# Reshaping a nanobody against the S1 domain of Rrp4

A tyrosine on a strand of the target met every binding loop of the starting nanobody, offering both an aromatic ring and hydrogen-bonding groups. That target was the S1 motif domain of the exosome complex component Rrp4 from Thermoplasma volcanium. All structures and binding outcomes here were computed, not measured.

Target sequence: GDKVIGKIIEVGPSTWTVDINSPYFAMLHMNDTPWRISSGDLKRYLNSGDYVYAKIMSVNEIKESWLTLK

Starting nanobody: QVQLVESGGGLVQAGGSLRLSCAASGFTVSERIMAWYRQAPGKQRELVAAIGSDGDLYYADFVKGRFTISRGNAKNTVYLQMNSLSVEDTAVYYCATTPTGTRSFRSMYWGQGTQVTVSS

This is the structural model for those sequences.
């Protein structure tokens, strides 16, 4: 699958919002990382301003990309 | 052991160009995330450009269009071609990498840096 470099711009309870230089947001779910993360604890692993090199798993009907770090 | 050695910095007039080089040893540059960061006096170190193991590129908003990151795999070297330089580009430029297989820009290994000074 295609990979992108993106910047974490928002940390939610179970997902991060990622800027991948696209007009649409990308999302990274805590279960799509190599870490065991409790809901609400995402900031300890990736915080706003951190960068990731992620695979694109899917693009939904509204052009949102869903990412994985696995 | 992992070693990164930057070169190519110097004094250049505004509007000029420089090419930075990062010679790597202890790993193969095509197998890892490679990045250039910079740090100006009194500022935090910031990402300038990055290239992923598959060649995927990233440029910070402030440098898009003026700088180009590339790899010379035969020389195990990463480059930053810097064009249209301005005084705001004055900084120490650092080459950086992460362990093989890492997909986040955490736990970076750093070179010693090379000074770029842009005069008006």
């Amino acid at each position: 699958g295609d990979k992108v470099i993106g910047k974490i711009i928002e940390v939610g309870p179970s997902t991060w919002t990622v800027d991948i230089n696209s007009p649409y947001f990308a999302m990274l779910h805590m279960n799509d990382t190599p870490w065991r993360i409790s809901s609400g604890d995402l900031k300890r692993y990736l915080n706003s301003g951190d960068y990731v090199y992620a695979k694109i798993m899917s693009v939904n009907e509204i052009k949102e990309s869903w990412l994985t770090l696995k | 052991q992992v070693q990164l050695v930057e070169s190519g910095g110097g004094l250049v007039q505004a509007g000029g160009s420089l090419r930075l080089s990062c010679a790597a040893s202890g790993f193969t540059v095509s197998e890892r995330i490679m990045a250039w960061y910079r740090q100006a006096p009194g500022k935090q170190r910031e990402l300038v450009a990055a290239i992923g193991s598959d060649g995927d590129l990233y440029y910070a908003d402030f440098v898009k269009g003026r700088f180009t990151i590339s790899r010379g795999n035969a020389k195990n070297t990463v480059y930053l071609q810097m064009n249209s330089l301005s005084v705001e580009d004055t900084a120490v430029y650092y080459c950086a990498t992460t362990p093989t297989g890492t997909r986040s820009f955490r736990s970076m290994y750093w070179g010693q840096g090379t000074q770029v000074t842009v005069s008006s």

Residues are numbered sequentially along each chain, not by an antibody scheme.

## 1. E31D and G52L

The binder's E31, in CDR1, had no steady target contact, while G52, in CDR2, grazed target I5 and Y53. With E31D and G52L, predicted engagement was severely impaired. The candidate could not be placed reliably. Leucine may have crowded the interface, although the two substitutions were not separated.

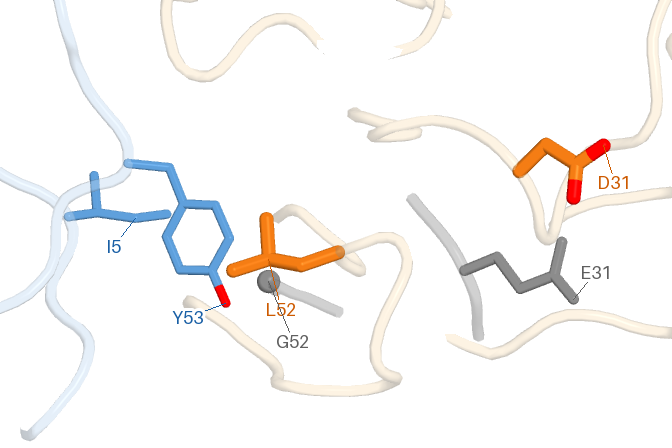
E31D and G52L with target I5 and Y53, showing old side chains in gray, new ones in orange and target residues in blue. These views use one predicted model apiece and draw its polar contacts as dashes; the description keeps to bonds found in a majority of the models.

## 2. R106F

The binder's R106, in CDR3, hydrogen-bonded to the backbone of target Y45. R106F probably impaired binding greatly. No dependable pose emerged, but a phenyl ring cannot donate that hydrogen bond, which may explain the loss.

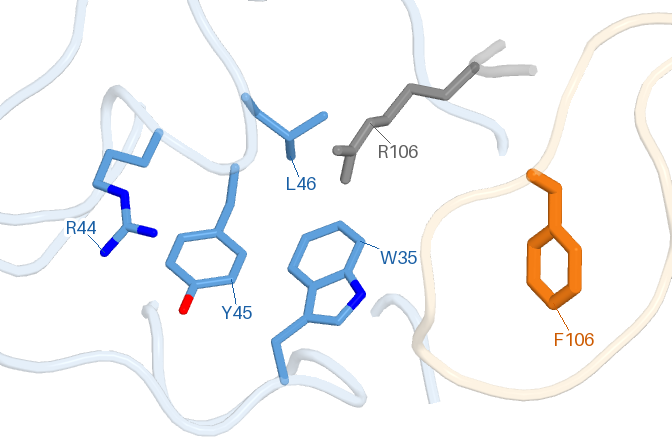
R106F laid onto the earlier pose, with target W35, R44, Y45 and L46.

## 3. F105L

In CDR3, F105 rested against target I5, Y51 and V52 and paired its backbone with that of Y51. Applied to the best design so far, F105L disfavored modelled binding. Leucine kept the other contacts but missed I5, while binder Y58 lost its hydrogen bond to target Y51 and touched N21. The larger ring probably filled this surface better.

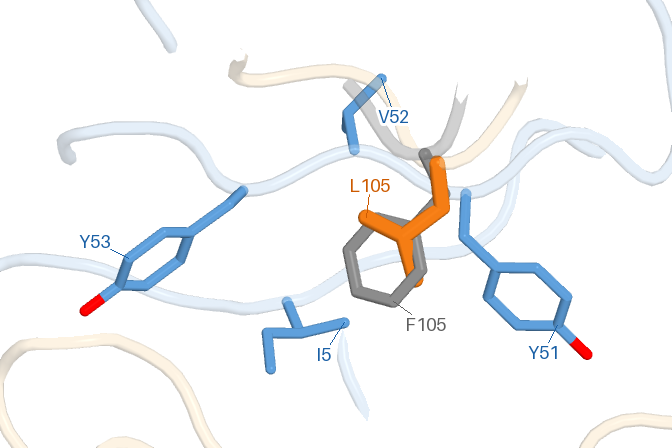
F105L with target I5, Y51, V52 and Y53.

## 4. Y58F

The binder's Y58, in CDR2, lay against target I5 and Y51 and hydrogen-bonded to the latter. When Y58F was made, predicted binding stayed about level, and the substitution was not kept. Phenylalanine preserved the packing without the hydrogen bond, suggesting that the hydroxyl contributed little.

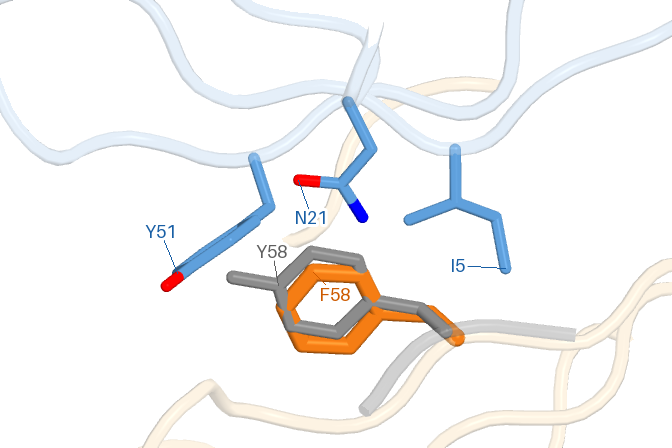
Y58F with target I5, N21 and Y51.

## 5. I33F

In CDR1, I33 leaned on target Y53. With I33F, computed binding weakened. The candidate's placement was uncertain, but the rigid ring may have been too large for the space isoleucine occupied.

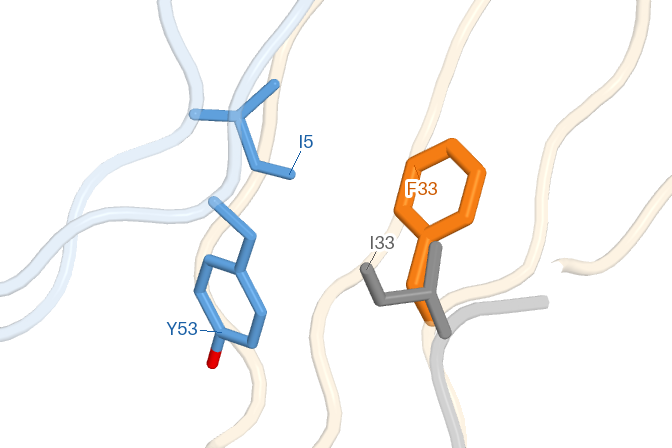
I33F with target I5 and Y53.

## 6. R106Y

This candidate examined R106Y, replacing the arginine that bonded to the backbone of target Y45. Predicted binding was sharply diminished, and no reliable pose was found. Even with a hydroxyl, a ring apparently could not replace arginine's flexible reach and positive charge.

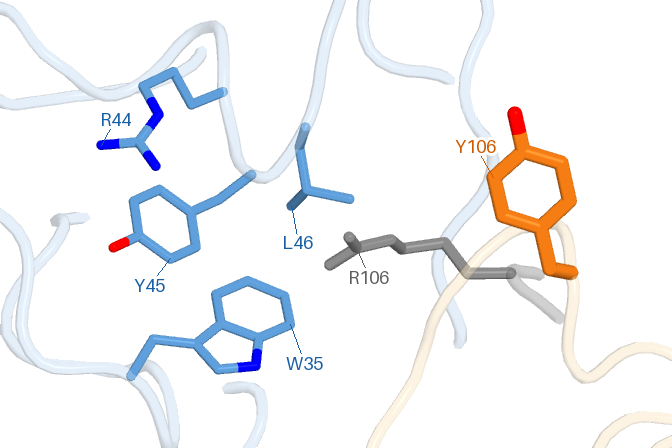
R106Y laid onto the earlier pose, with target W35, R44, Y45 and L46.

## 7. Y58V and R103M

Binder Y58 contacted target I5 and Y51. In CDR3, R103 touched target L69 and paired backbones with Y53, but sat near the target's positive K3 and K55. When the binder took on Y58V and R103M, its expected engagement was roughly preserved, and neither was carried forward.

The pose shifted. V58 touched only target I5, and M103 packed and paired backbones with target Y51. Binder S53 gained hydrogen bonds to target Y53, while binder D56 lost its hold on that tyrosine and D54 lost its salt bridge to target K3. Gains and losses may have cancelled.

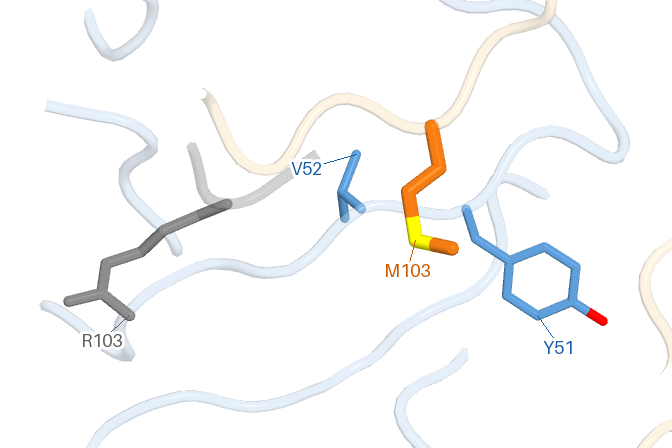
R103M with target Y51 and V52, the old binder laid onto the new pose.

## 8. D56M and R103K

In CDR2, D56 pressed against target K3 and Y53 and hydrogen-bonded to Y53, whose backbone also bonded to binder R103. Together, D56M and R103K were predicted to impair binding. M56 touched target V4, I5 and Y53, while K103 left a positive charge near target K3. The binder lost both D54's salt bridge and Y58's hydrogen bond. Polar contacts seem to have been given up without relieving the repulsion, though neither substitution could be blamed alone.

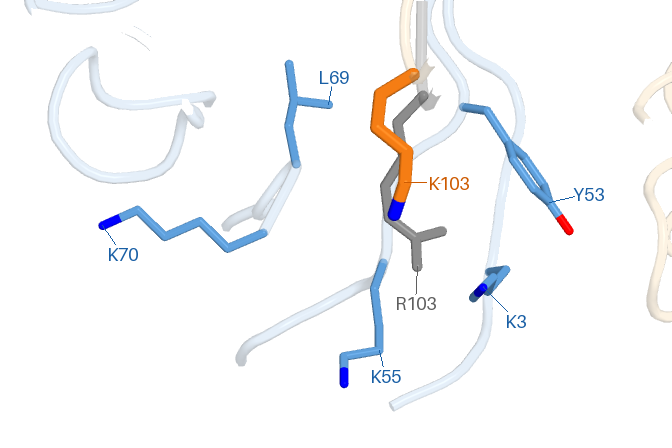
R103K with target K3, Y53, K55, L69 and K70.

## 9. G52E

Binder G52 only brushed target I5 and Y53. Applied to the best design so far, G52E strongly disfavored computed binding. No trustworthy pose emerged. Alongside the earlier leucine candidate, this suggested little room for a side chain here.

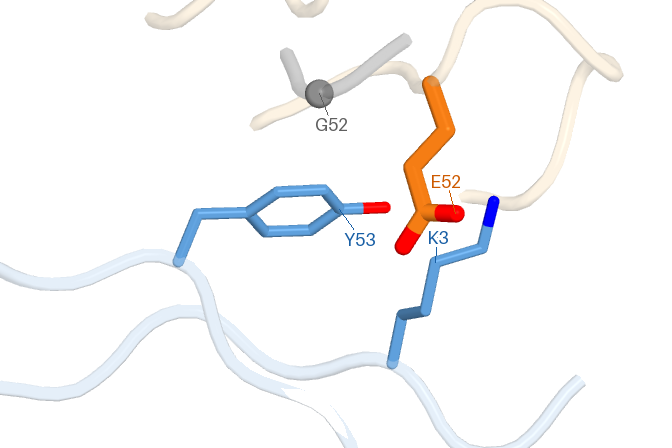
G52E with target K3 and Y53.

## 10. S104D

In CDR3, S104 made glancing contact with target L46, Y51 and V52. When S104D was made, predicted binding fell steeply. With no reliable pose, contacts could not explain why, although a charge beside those largely nonpolar residues may have been costly.

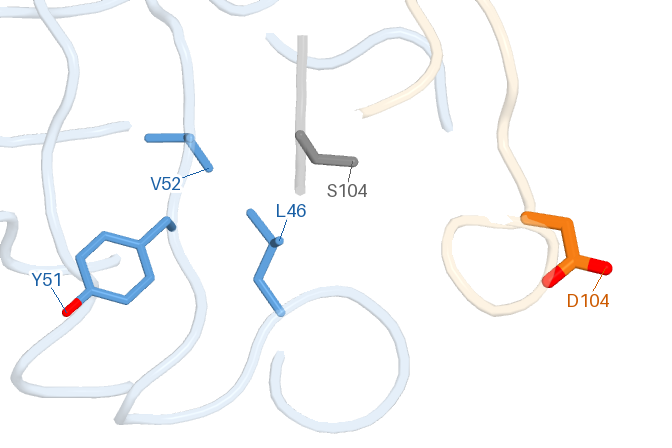
S104D laid onto the earlier pose, with target L46, Y51 and V52.

## 11. R103I

Binder R103 still touched target L69 and the Y53 backbone, with its charge near K3 and K55. With R103I, modelled binding improved, and this candidate replaced the starting nanobody as the best design so far. Isoleucine kept the backbone bond and nestled against target P34, W35 and L69. Removing repulsion and adding hydrophobic packing probably outweighed the loss of binder D54's salt bridge.

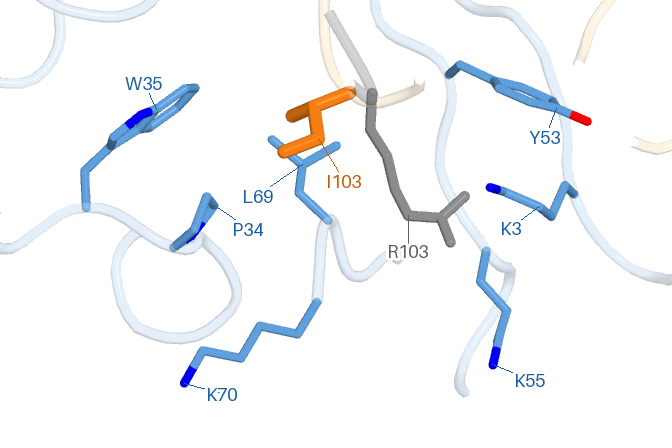
R103I with target K3, P34, W35, Y53, K55, L69 and K70.

## 12. G101F and T102V

Here G101F and T102V were examined in CDR3, where G101 had no lasting contact and T102 skimmed target K3 and Y53. Predicted binding was enhanced, and both were kept.

In a shifted pose, F101 lay against target P34, W35, Y53 and L69 and took over the backbone bond to Y53. V102 met target W35 and L46, while I103 moved to pack and pair backbones with target Y51. Binder D54 regained its salt bridge, and F105 left target I5. Fuller coverage of the hydrophobic patch probably helped, with the credit belonging to the pair.

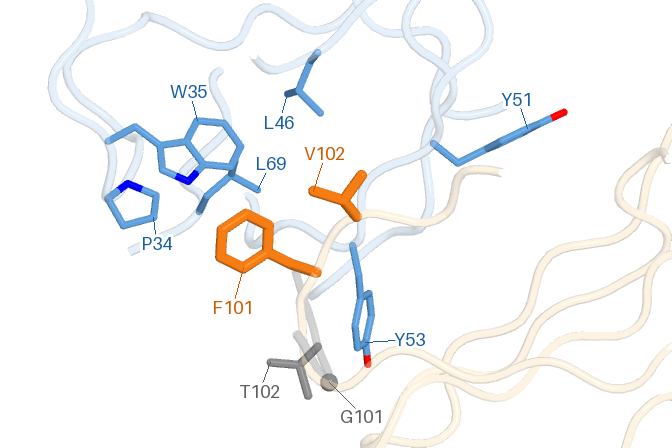
G101F and T102V with target P34, W35, L46, Y51, Y53 and L69, the old binder laid onto the new pose.

## 13. V102I and R106H

Binder V102 touched target W35 and L46, and R106 now formed a salt bridge with target D50. When the binder took on V102I and R106H, its expected engagement was impaired. I102 kept valine's partners, but H106 made no stable contact. The lost salt bridge was the likelier cause, although it was not isolated.

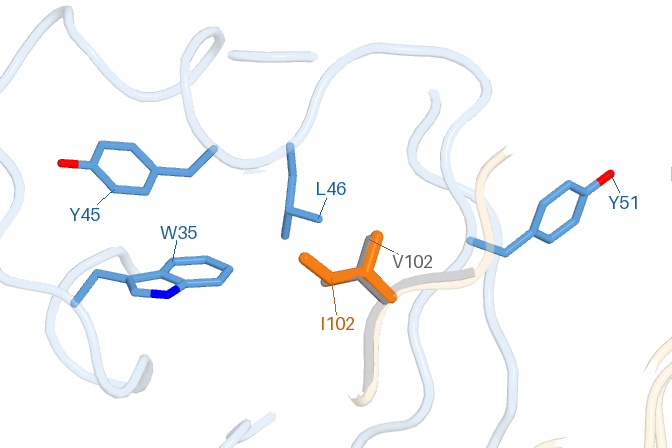
V102I with target W35, Y45, L46 and Y51.

## 14. G55I and R106Y

In CDR2, G55 grazed target Y53, while binder R106 paired with target D50. G55I with R106Y probably impaired binding severely. Neither new side chain held a target contact, though binder S53 gained a backbone hydrogen bond with target Y53. The result fit the earlier losses on replacing R106, but isoleucine may also have strained CDR2.

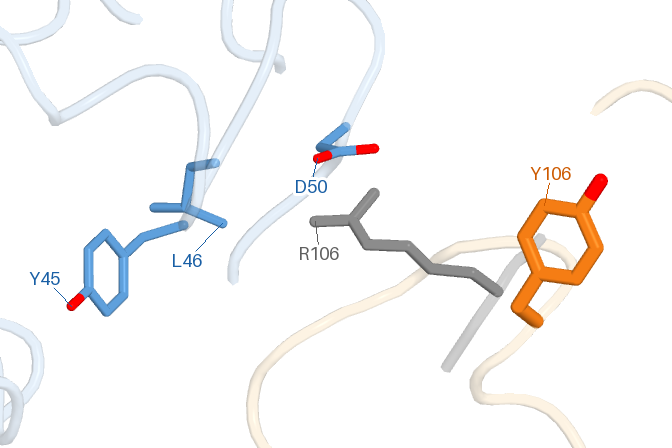
R106Y with target Y45, L46 and D50.

## 15. D54W and V102M

In CDR2, D54 made a salt bridge with target K3 and a backbone hydrogen bond with Y53. Binder V102 rested on target W35 and L46. Applied to the best design so far, D54W and V102M strongly disfavored predicted binding. W54 kept the backbone bond but merely lay against K3, and M102 retained valine's partners. Losing the charge pair was a plausible cause, though added bulk at either position could have contributed.

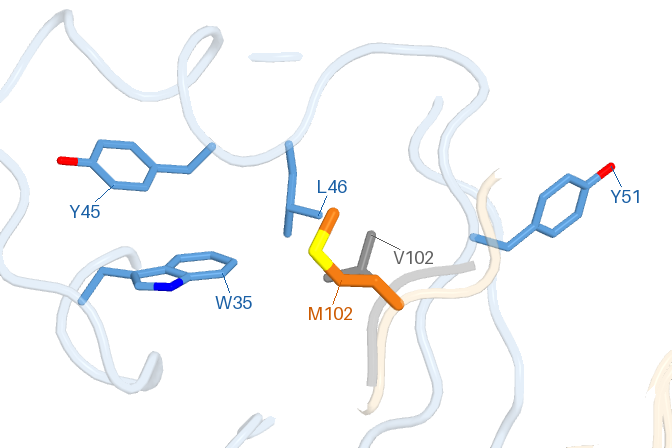
V102M with target W35, Y45, L46 and Y51.

## 16. S104N

In the shifted pose, binder S104 only just reached target D50. When S104N was made, computed binding rose, and the substitution was kept. Asparagine packed against D50 and hydrogen-bonded to it, probably helped by its longer reach. Its neutral amide can donate a bond that aspartate cannot, although S104D had been tried before the pose shifted.

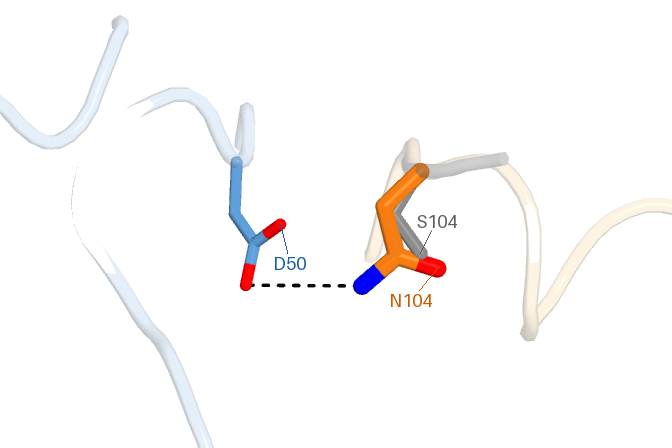
S104N with target D50.

## The final design and what the target wants

The best design overall carried G101F, T102V, R103I and S104N. It was predicted to bind far better than the start, with a confidently modelled interface.

Final nanobody: QVQLVESGGGLVQAGGSLRLSCAASGFTVSERIMAWYRQAPGKQRELVAAIGSDGDLYYADFVKGRFTISRGNAKNTVYLQMNSLSVEDTAVYYCATTPTFVINFRSMYWGQGTQVTVSS

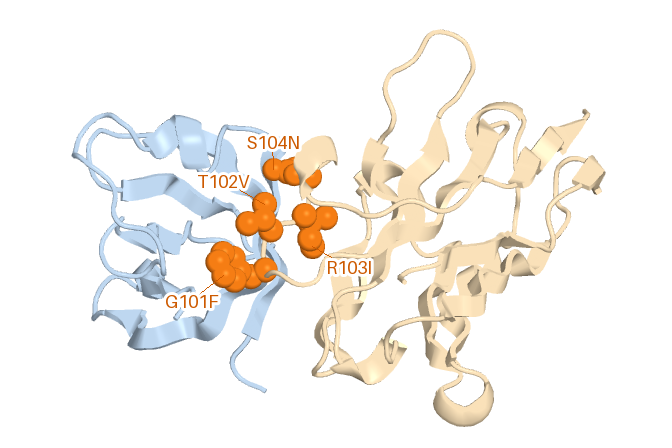
The final complex, with the target in pale blue, the binder in pale orange and the substituted side chains as orange spheres.

The predictions favored a hydrophobic CDR3 stretch, F101, V102 and I103, that covered the patch around target W35 and paired backbones with target Y51 and Y53. Binder I33, D56, Y58 and framework L47 also packed around those tyrosines, with the hydroxyl at position 58 apparently dispensable. The target's charges seemed best met by an acid at binder position 54 for K3 and a neutral hydrogen-bond donor at 104 for D50.

The predictions also favored keeping binder F105 and R106, although neither was among the final model's main contacts. They argued against positive charge at binder position 103, aspartate at 104, aromatic rings at 33 or 106, and bulky replacements for G52.